Substitutions in a minibinder against an SRPBCC family protein

Target, an SRPBCC family protein from Ferrovibrio sp.: MKSTDAGGDESAFVITRVVDAPRELVWRMYTQADHLKNWFGPKGFPMTHCSMDLRVGGMFHYCLQMPGGGSEMWGRWIFRAIEPPRRLVTVTSFSDAEGGVTRHPLAPGWPLHMLGETLFDDEADGKTRITVTTTALDASEAEIATFKGGFASMTQGWSGTFQQFSDYLATLK

Starting binder: SLEKIIAAAPFFGINGYALLQLIEEVFKKHDKNKGDSKKVKKAIKNLIKFMKLNGISEKDIEKVVKAVEEILKERQ

The predicted pose of the binder on its target:
Amino acid sequence: MKSTDAGGDESAFVITRVVDAPRELVWRMYTQADHLKNWFGPKGFPMTHCSMDLRVGGMFHYCLQMPGGGSEMWGRWIFRAIEPPRRLVTVTSFSDAEGGVTRHPLAPGWPLHMLGETLFDDEADGKTRITVTTTALDASEAEIATFKGGFASMTQGWSGTFQQFSDYLATLK
Amino acid sequence: SLEKIIAAAPFFGINGYALLQLIEEVFKKHDKNKGDSKKVKKAIKNLIKFMKLNGISEKDIEKVVKAVEEILKERQ
């Protein structure tokens, strides 16, 4: 049986991590701005602005900026599904300061929107398995090819972000 | 020119955007501070620090830095 996963999508980015916390805490860390600001984003780019409207159709809007000034990096999530404590679905993009959608300024073929699904499953010993799945949303063939070419970069980014997640989680105990 | 840097170590998503911002800062310091290589060198140091902090391999760091330095030579 040669299946490239009849239920799988070769253009989907997937990463899975087990974290040492129950689902309810992991859920709060993903859905409360006061938690997100402590772990979300690359190291060295603290979150300098955030707002959270946690409802379907609502927006999480944020700015990341290197200390001492420098260019602002705005992004946003629009919530499509909120099923606590197990499933969060977002449409994500880069943003301006007013919450408008912007493109990746360096890679013009990068998709304008991405669809993210985050699953939180109970794991043994009170731990949680987080599965992030990301696809290019309403994207051209060229944009999908660019997105697939970015899988290694997204693995690097999420691995660093999950390390920050674990580090921040340790401070909550 | 920036496409060369992306091709040297393809960084997309949030890390790619952050890398772009730091690279643009290097170019801004170079263009604004002709004759003050100290500020350009500090901006390159910050770029390298970011890449190291975020687990980018030494090999990819070298590729990015070389691409940036080549572009700076072209701008002299």

All structures and binding effects described here are inferred by computation, not measured.

1. Q: What does p.Ile6Met/p.Leu53Tyr do to the starting binder? A: The variant ranks worse and is dropped. Ile6, in helix 1, originally rests on target Leu106, while Leu53, in helix 3, grazes target Lys43. The variant cannot be placed reliably on the target, so contacts do not explain the loss.

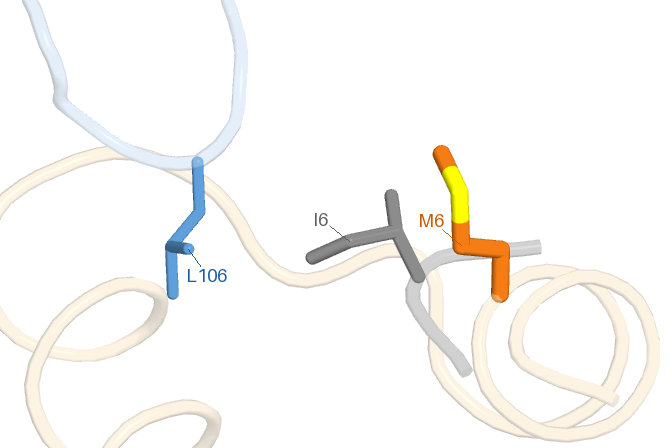
p.Ile6Met near target Leu106, with the old side chain gray, the new one orange and target residues blue. In every panel, a dashed line is a polar contact in that particular model; the text goes by what most predictions agree on, which may be fewer bonds.

2. Q: How does p.Gln21Met, in helix 2, fare? A: Predicted affinity increases. Gln21 meets target Ser71 and Met73; methionine keeps both and adds Phe45, Met66 and Glu72. A flexible, nonpolar side chain probably suits this largely hydrophobic patch better than an amide does. The variant becomes the parent sequence, the basis for further substitutions.

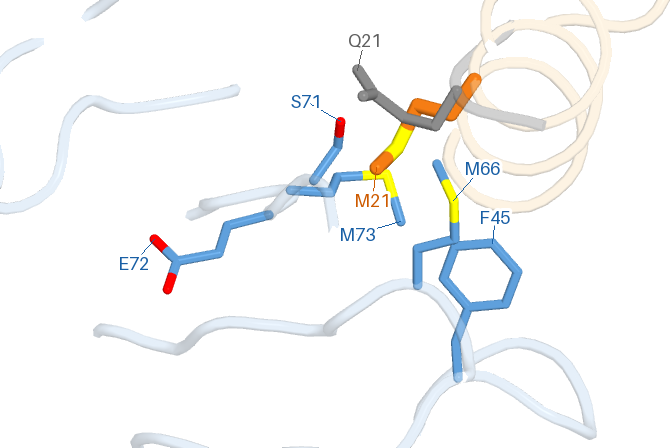
p.Gln21Met with target Phe45, Met66, Ser71, Glu72 and Met73.

3. Q: What follows from p.Phe11Leu/p.Asn54His? A: A predicted loss, so the parent sequence stays. Loop position 11 touches the target only lightly with either side chain. In helix 3, His54 keeps the hydrogen bond that Asn54 makes to the target Lys43 backbone. Binder Leu22 loses target Met66, but no clear cause emerges.

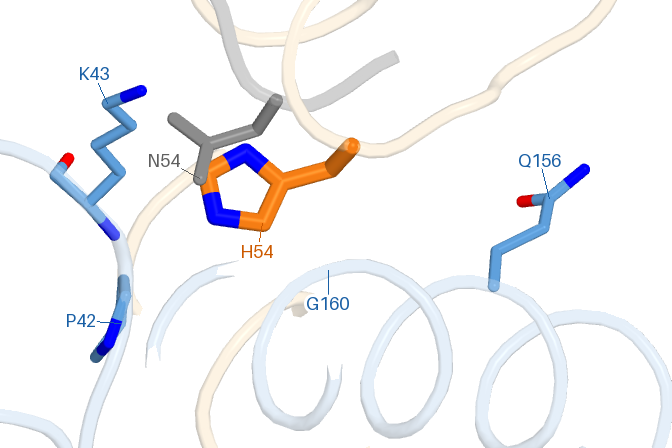
p.Asn54His with target Pro42, Lys43, Gln156 and Gly160.

4. Q: And p.Leu53Phe/p.Gly55Arg, at the end of helix 3? A: The pair is predicted to diminish binding and is set aside. Phe53 lies against target Lys43, as leucine does. Arg55, in the following loop, brushes target Gln156 as glycine does, and also Gln163. The added bulk finds little new surface, though that does not itself explain a loss.

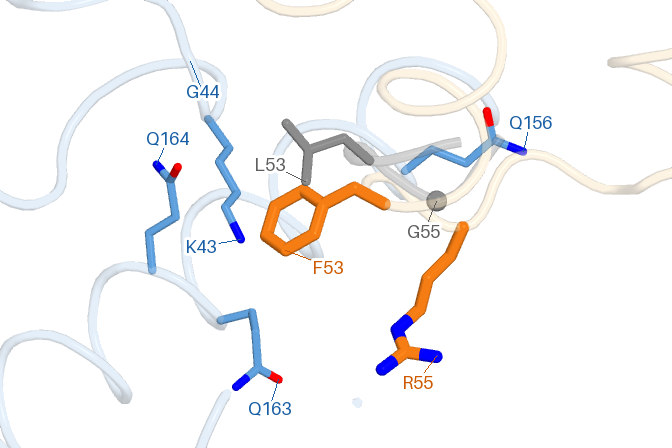
p.Leu53Phe/p.Gly55Arg with target Lys43, Gly44, Gln156, Gln163 and Gln164.

5. Q: What is the effect of p.Gly13Trp/p.Tyr17Trp? A: Predicted binding is reduced, and neither is kept. Loop residue Gly13 skims the target, whereas Trp13 presses against its Met154, Gly157 and Trp158. In helix 2, Tyr17 contacts target Met73, Phe94, His104 and Pro105; Trp17 keeps only Met73 and shifts toward Phe45, Leu64, Ser71 and Glu72. Binder Met21 loses target Phe45 and Glu72, suggesting that the large rings disturb an existing fit.

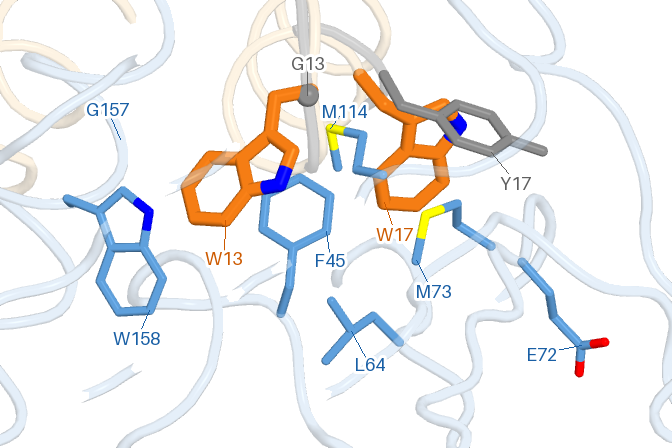
p.Gly13Trp/p.Tyr17Trp with target Phe45, Leu64, Glu72, Met73, Gly157 and Trp158.

6. Q: Does p.Ile14Leu, in helix 2, matter? A: Predicted binding is essentially unchanged, and the parent sequence stands. Leucine retains target Phe40, Pro42 and Met73 and adds Leu64. This hydrophobic site appears to accept either isomer.

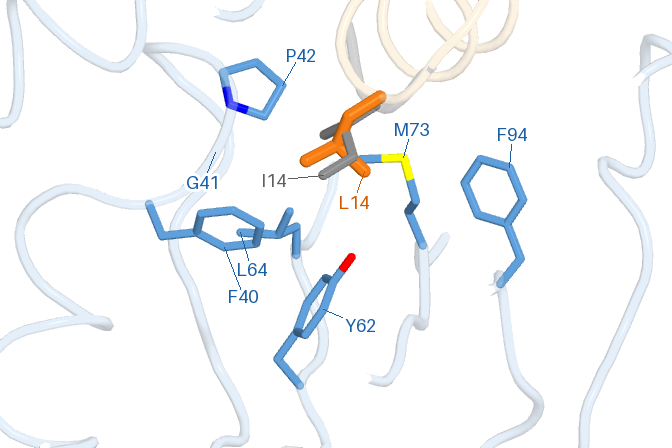
p.Ile14Leu with target Phe40, Pro42, Leu64 and Met73.

7. Q: What about p.Leu2Phe, in helix 1? A: It ranks about the same and is not adopted. Both side chains lean on target Leu106, and the ring finds no further partner.

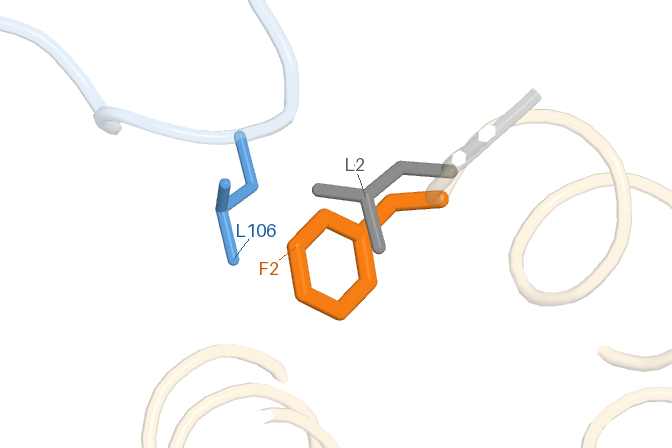
p.Leu2Phe beside target Leu106.

8. Q: How does p.Ala9Tyr/p.Phe11Val, in the loop after helix 1, compare? A: It is predicted to boost binding and becomes the parent sequence. Neither Ala9 nor Tyr9 makes lasting contact with the target. Phe11 only grazes target Ser153 and Gln156, while Val11 settles against Ser153. The compact, branched side chain may fit more closely, but neither substitution can be credited separately.

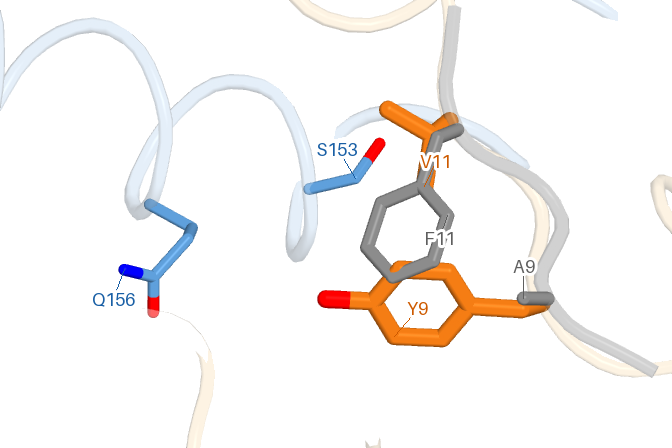
p.Ala9Tyr/p.Phe11Val with target Ser153 and Gln156.

9. Q: What happens with p.Phe12Gly/p.Asn15Leu? A: The result is a predicted gain, and both are carried forward. Loop residue Phe12 contacts target Ala107, Trp110, Thr146 and Gly150; glycine gives these up and forms a backbone hydrogen bond to Ser153. In helix 2, Asn15 touches target Pro42 and hydrogen-bonds to the Gly157 backbone, whereas Leu15 lies against Gln156 and Gly157. Glycine may let the loop settle while leucine covers the target helix, though their contributions cannot be separated.

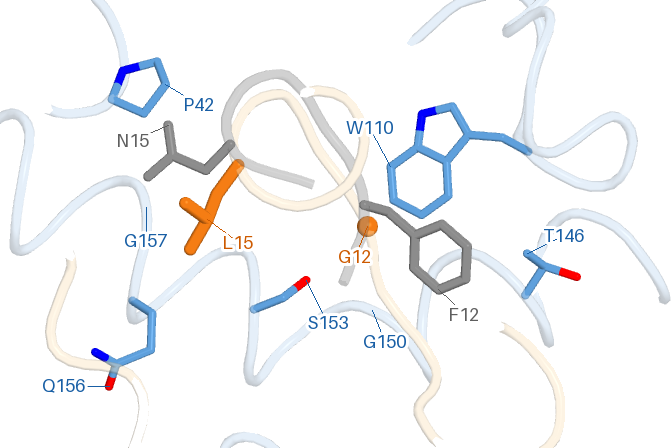
p.Phe12Gly/p.Asn15Leu with target Pro42, Trp110, Gly150, Ser153, Gln156 and Gly157.

10. Q: What does p.Leu2Phe/p.Ile14Leu do in this background? A: Predicted affinity holds level, so the parent sequence remains. Phe2 still meets target Leu106, and Leu14 keeps Phe40 and Met73 but loses Pro42. The pair is as neutral as each substitution is alone.

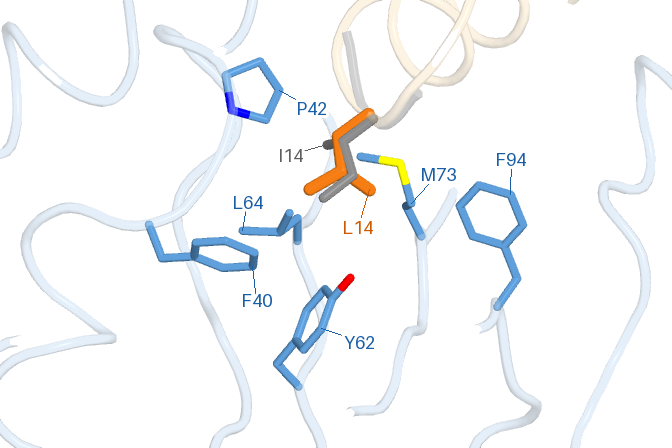
p.Ile14Leu with target Phe40, Pro42, Met73 and Phe94.

11. Q: How does helix 2 respond to p.Tyr17Gln/p.Glu25Ile? A: Predicted affinity decreases sharply, and the variant is discarded. Gln17 keeps target Met73, Phe94 and His104 but loses tyrosine's contacts with Pro105 and Leu106. Glu25 rests on target Met66, which Ile25 only brushes, and binder Met21 loses Met66 too. Tyrosine's ring may span this surface in a way glutamine cannot, but position 25 could share responsibility.

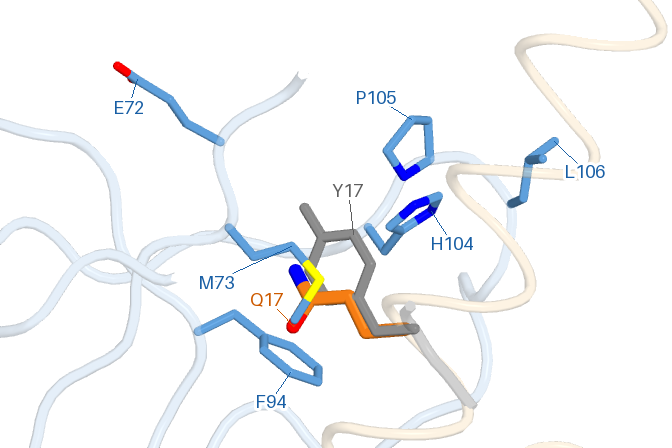
p.Tyr17Gln with target Met73, Phe94, His104, Pro105 and Leu106.

12. Q: What comes of p.Leu2Phe/p.Lys29Gln? A: There is no appreciable predicted change, and neither is retained. Phe2 again sits on target Leu106. Position 29, in helix 2, has no persistent target partner with either residue, which may be why its charge seems dispensable.

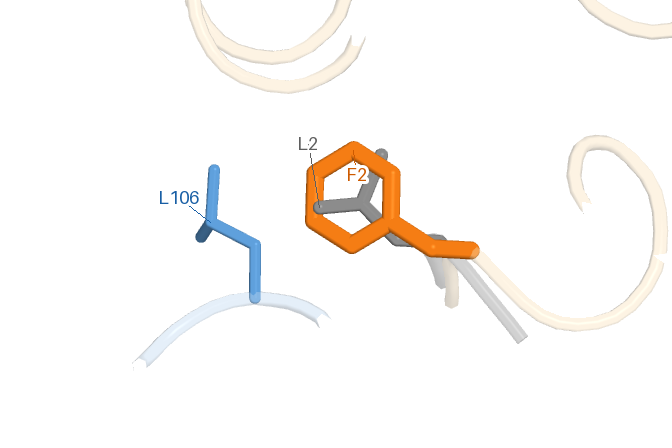
p.Leu2Phe against target Leu106.

13. Q: How does p.Ile14Leu/p.Gly55Asp rank? A: About level with the parent sequence, which stays. Leu14 contacts the same target residues as isoleucine, and Asp55 preserves the backbone hydrogen bond that Gly55 now makes to target Gln156. A bond made through the main chain need not depend on glycine.

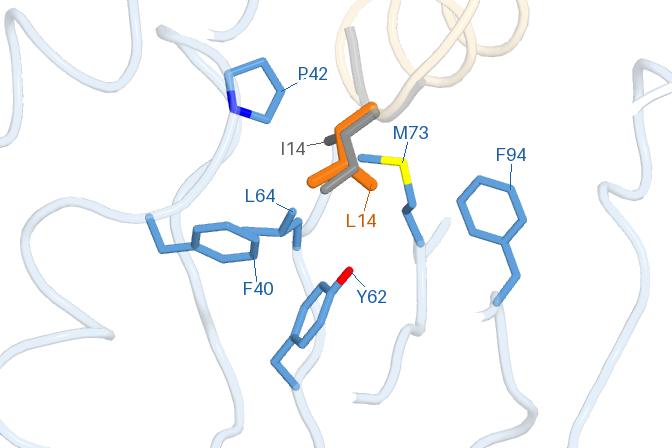
p.Ile14Leu with target Phe40, Pro42, Leu64 and Met73.

14. Q: What is predicted for p.Ile6His/p.Phe50Leu? A: Binding is predicted to diminish, so the pair is dropped. Ile6 rests on target Ala107, which the more polar histidine hardly reaches. In helix 3, Phe50 lies against target Pro42 and Phe45; leucine loses both and meets Pro67 instead. Aromatic rings pair well with proline and phenylalanine, so removing this one plausibly contributes.

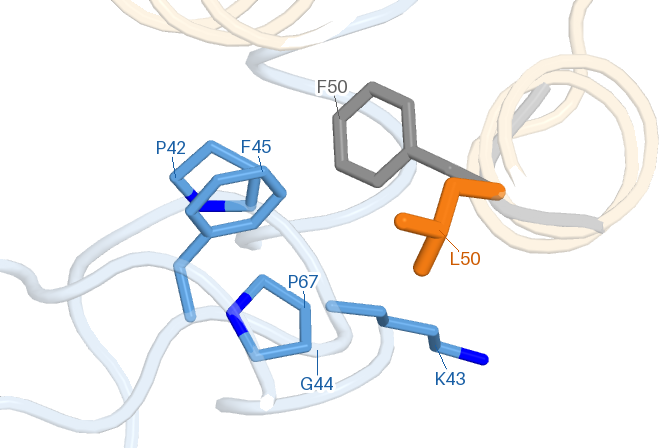
p.Phe50Leu with target Pro42, Phe45 and Pro67.

15. Q: What does p.Glu24Asp, in helix 2, change? A: Predicted binding is about the same, and Glu24 stays. Glutamate has no stable target contact, and aspartate merely skims target Leu106. The charge is conserved at what seems a peripheral position.

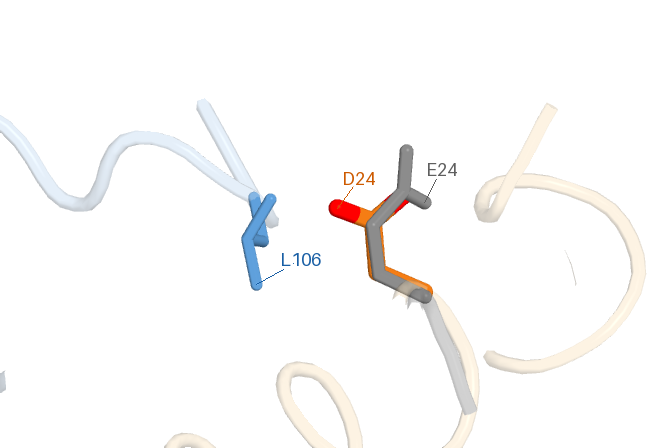
p.Glu24Asp near target Leu106.

16. Q: How does p.Leu2Val/p.Phe50Met fare? A: It ranks worse and is not carried forward. The shorter Val2 only just reaches target Leu106. Met50 keeps target Phe45 and adds Gly44 and Pro67, but loses Pro42, while binder Met21 loses Phe45. Either the shortened side chain or the missing ring could be responsible.

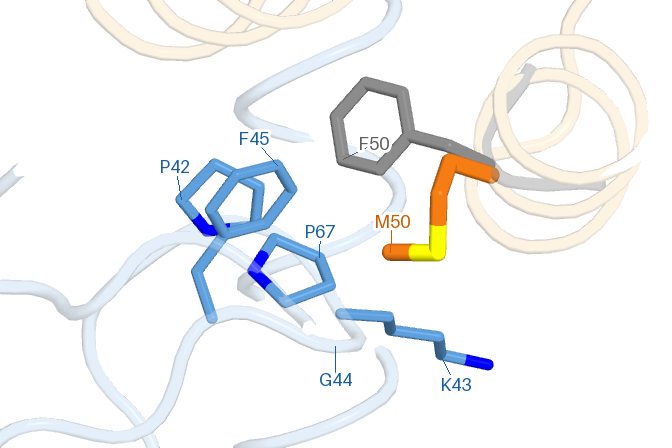
p.Phe50Met with target Pro42, Gly44, Phe45 and Pro67.

17. Q: What results from p.Gly13Leu/p.Phe50Leu? A: A large predicted loss, leaving the parent sequence in place. Gly13 lightly touches target Phe94, Trp110 and Met154, whereas Leu13 presses on Trp110, Met114 and Met154. Leu50 again trades target Pro42 and Phe45 for Pro67. This loss exceeds that of variant 14, which shares p.Phe50Leu, suggesting that bulk at position 13 is costly despite its added contacts.

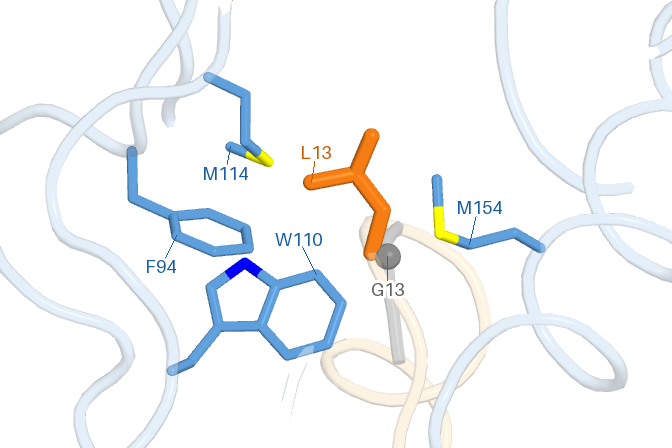
p.Gly13Leu with target Phe94, Trp110, Met114 and Met154.

The best design overall is variant 9, which carries p.Ala9Tyr/p.Phe11Val/p.Phe12Gly/p.Asn15Leu/p.Gln21Met. It ranks far better than the starting binder, and its interface is predicted with confidence.

Final binder: SLEKIIAAYPVGGILGYALLMLIEEVFKKHDKNKGDSKKVKKAIKNLIKFMKLNGISEKDIEKVVKAVEEILKERQ

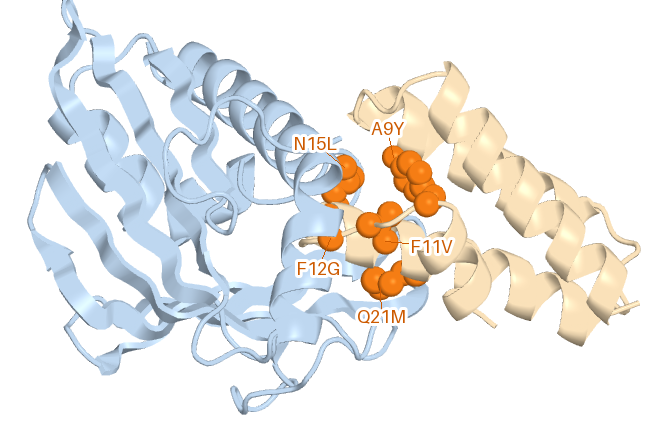
The final complex, with the target pale blue, the binder pale orange and side chains that differ from the start as orange spheres.

Against this target, the predictions favor a largely nonpolar face on binder helix 2. Met21, the only substitution to give a predicted gain alone, reaches target Phe45, Met66 and Met73, with binder Ala18, Leu22 and Glu25 sharing that patch. Position 14 takes isoleucine or leucine against target Phe40 and Met73. Tyr17 spans target Met73, Phe94 and His104 to Leu106, and Leu15 covers target Gln156 and Gly157.

In the preceding loop, the predictions favor compact residues: Val11, Gly12 with its backbone bond to target Ser153, and Gly13. In helix 1, they favor leucine or phenylalanine at position 2 against target Leu106, and Ile6 against Ala107. Helix 3 supplies the Phe50 ring for target Pro42 and Phe45, and Asn54 for a hydrogen bond to the Lys43 backbone. Binder positions 24 and 29 tolerate the polar replacements tried.

The predictions argue chiefly against bulk at binder position 13 and against replacing Tyr17 or Phe50, although each of these changes is tested only alongside another substitution.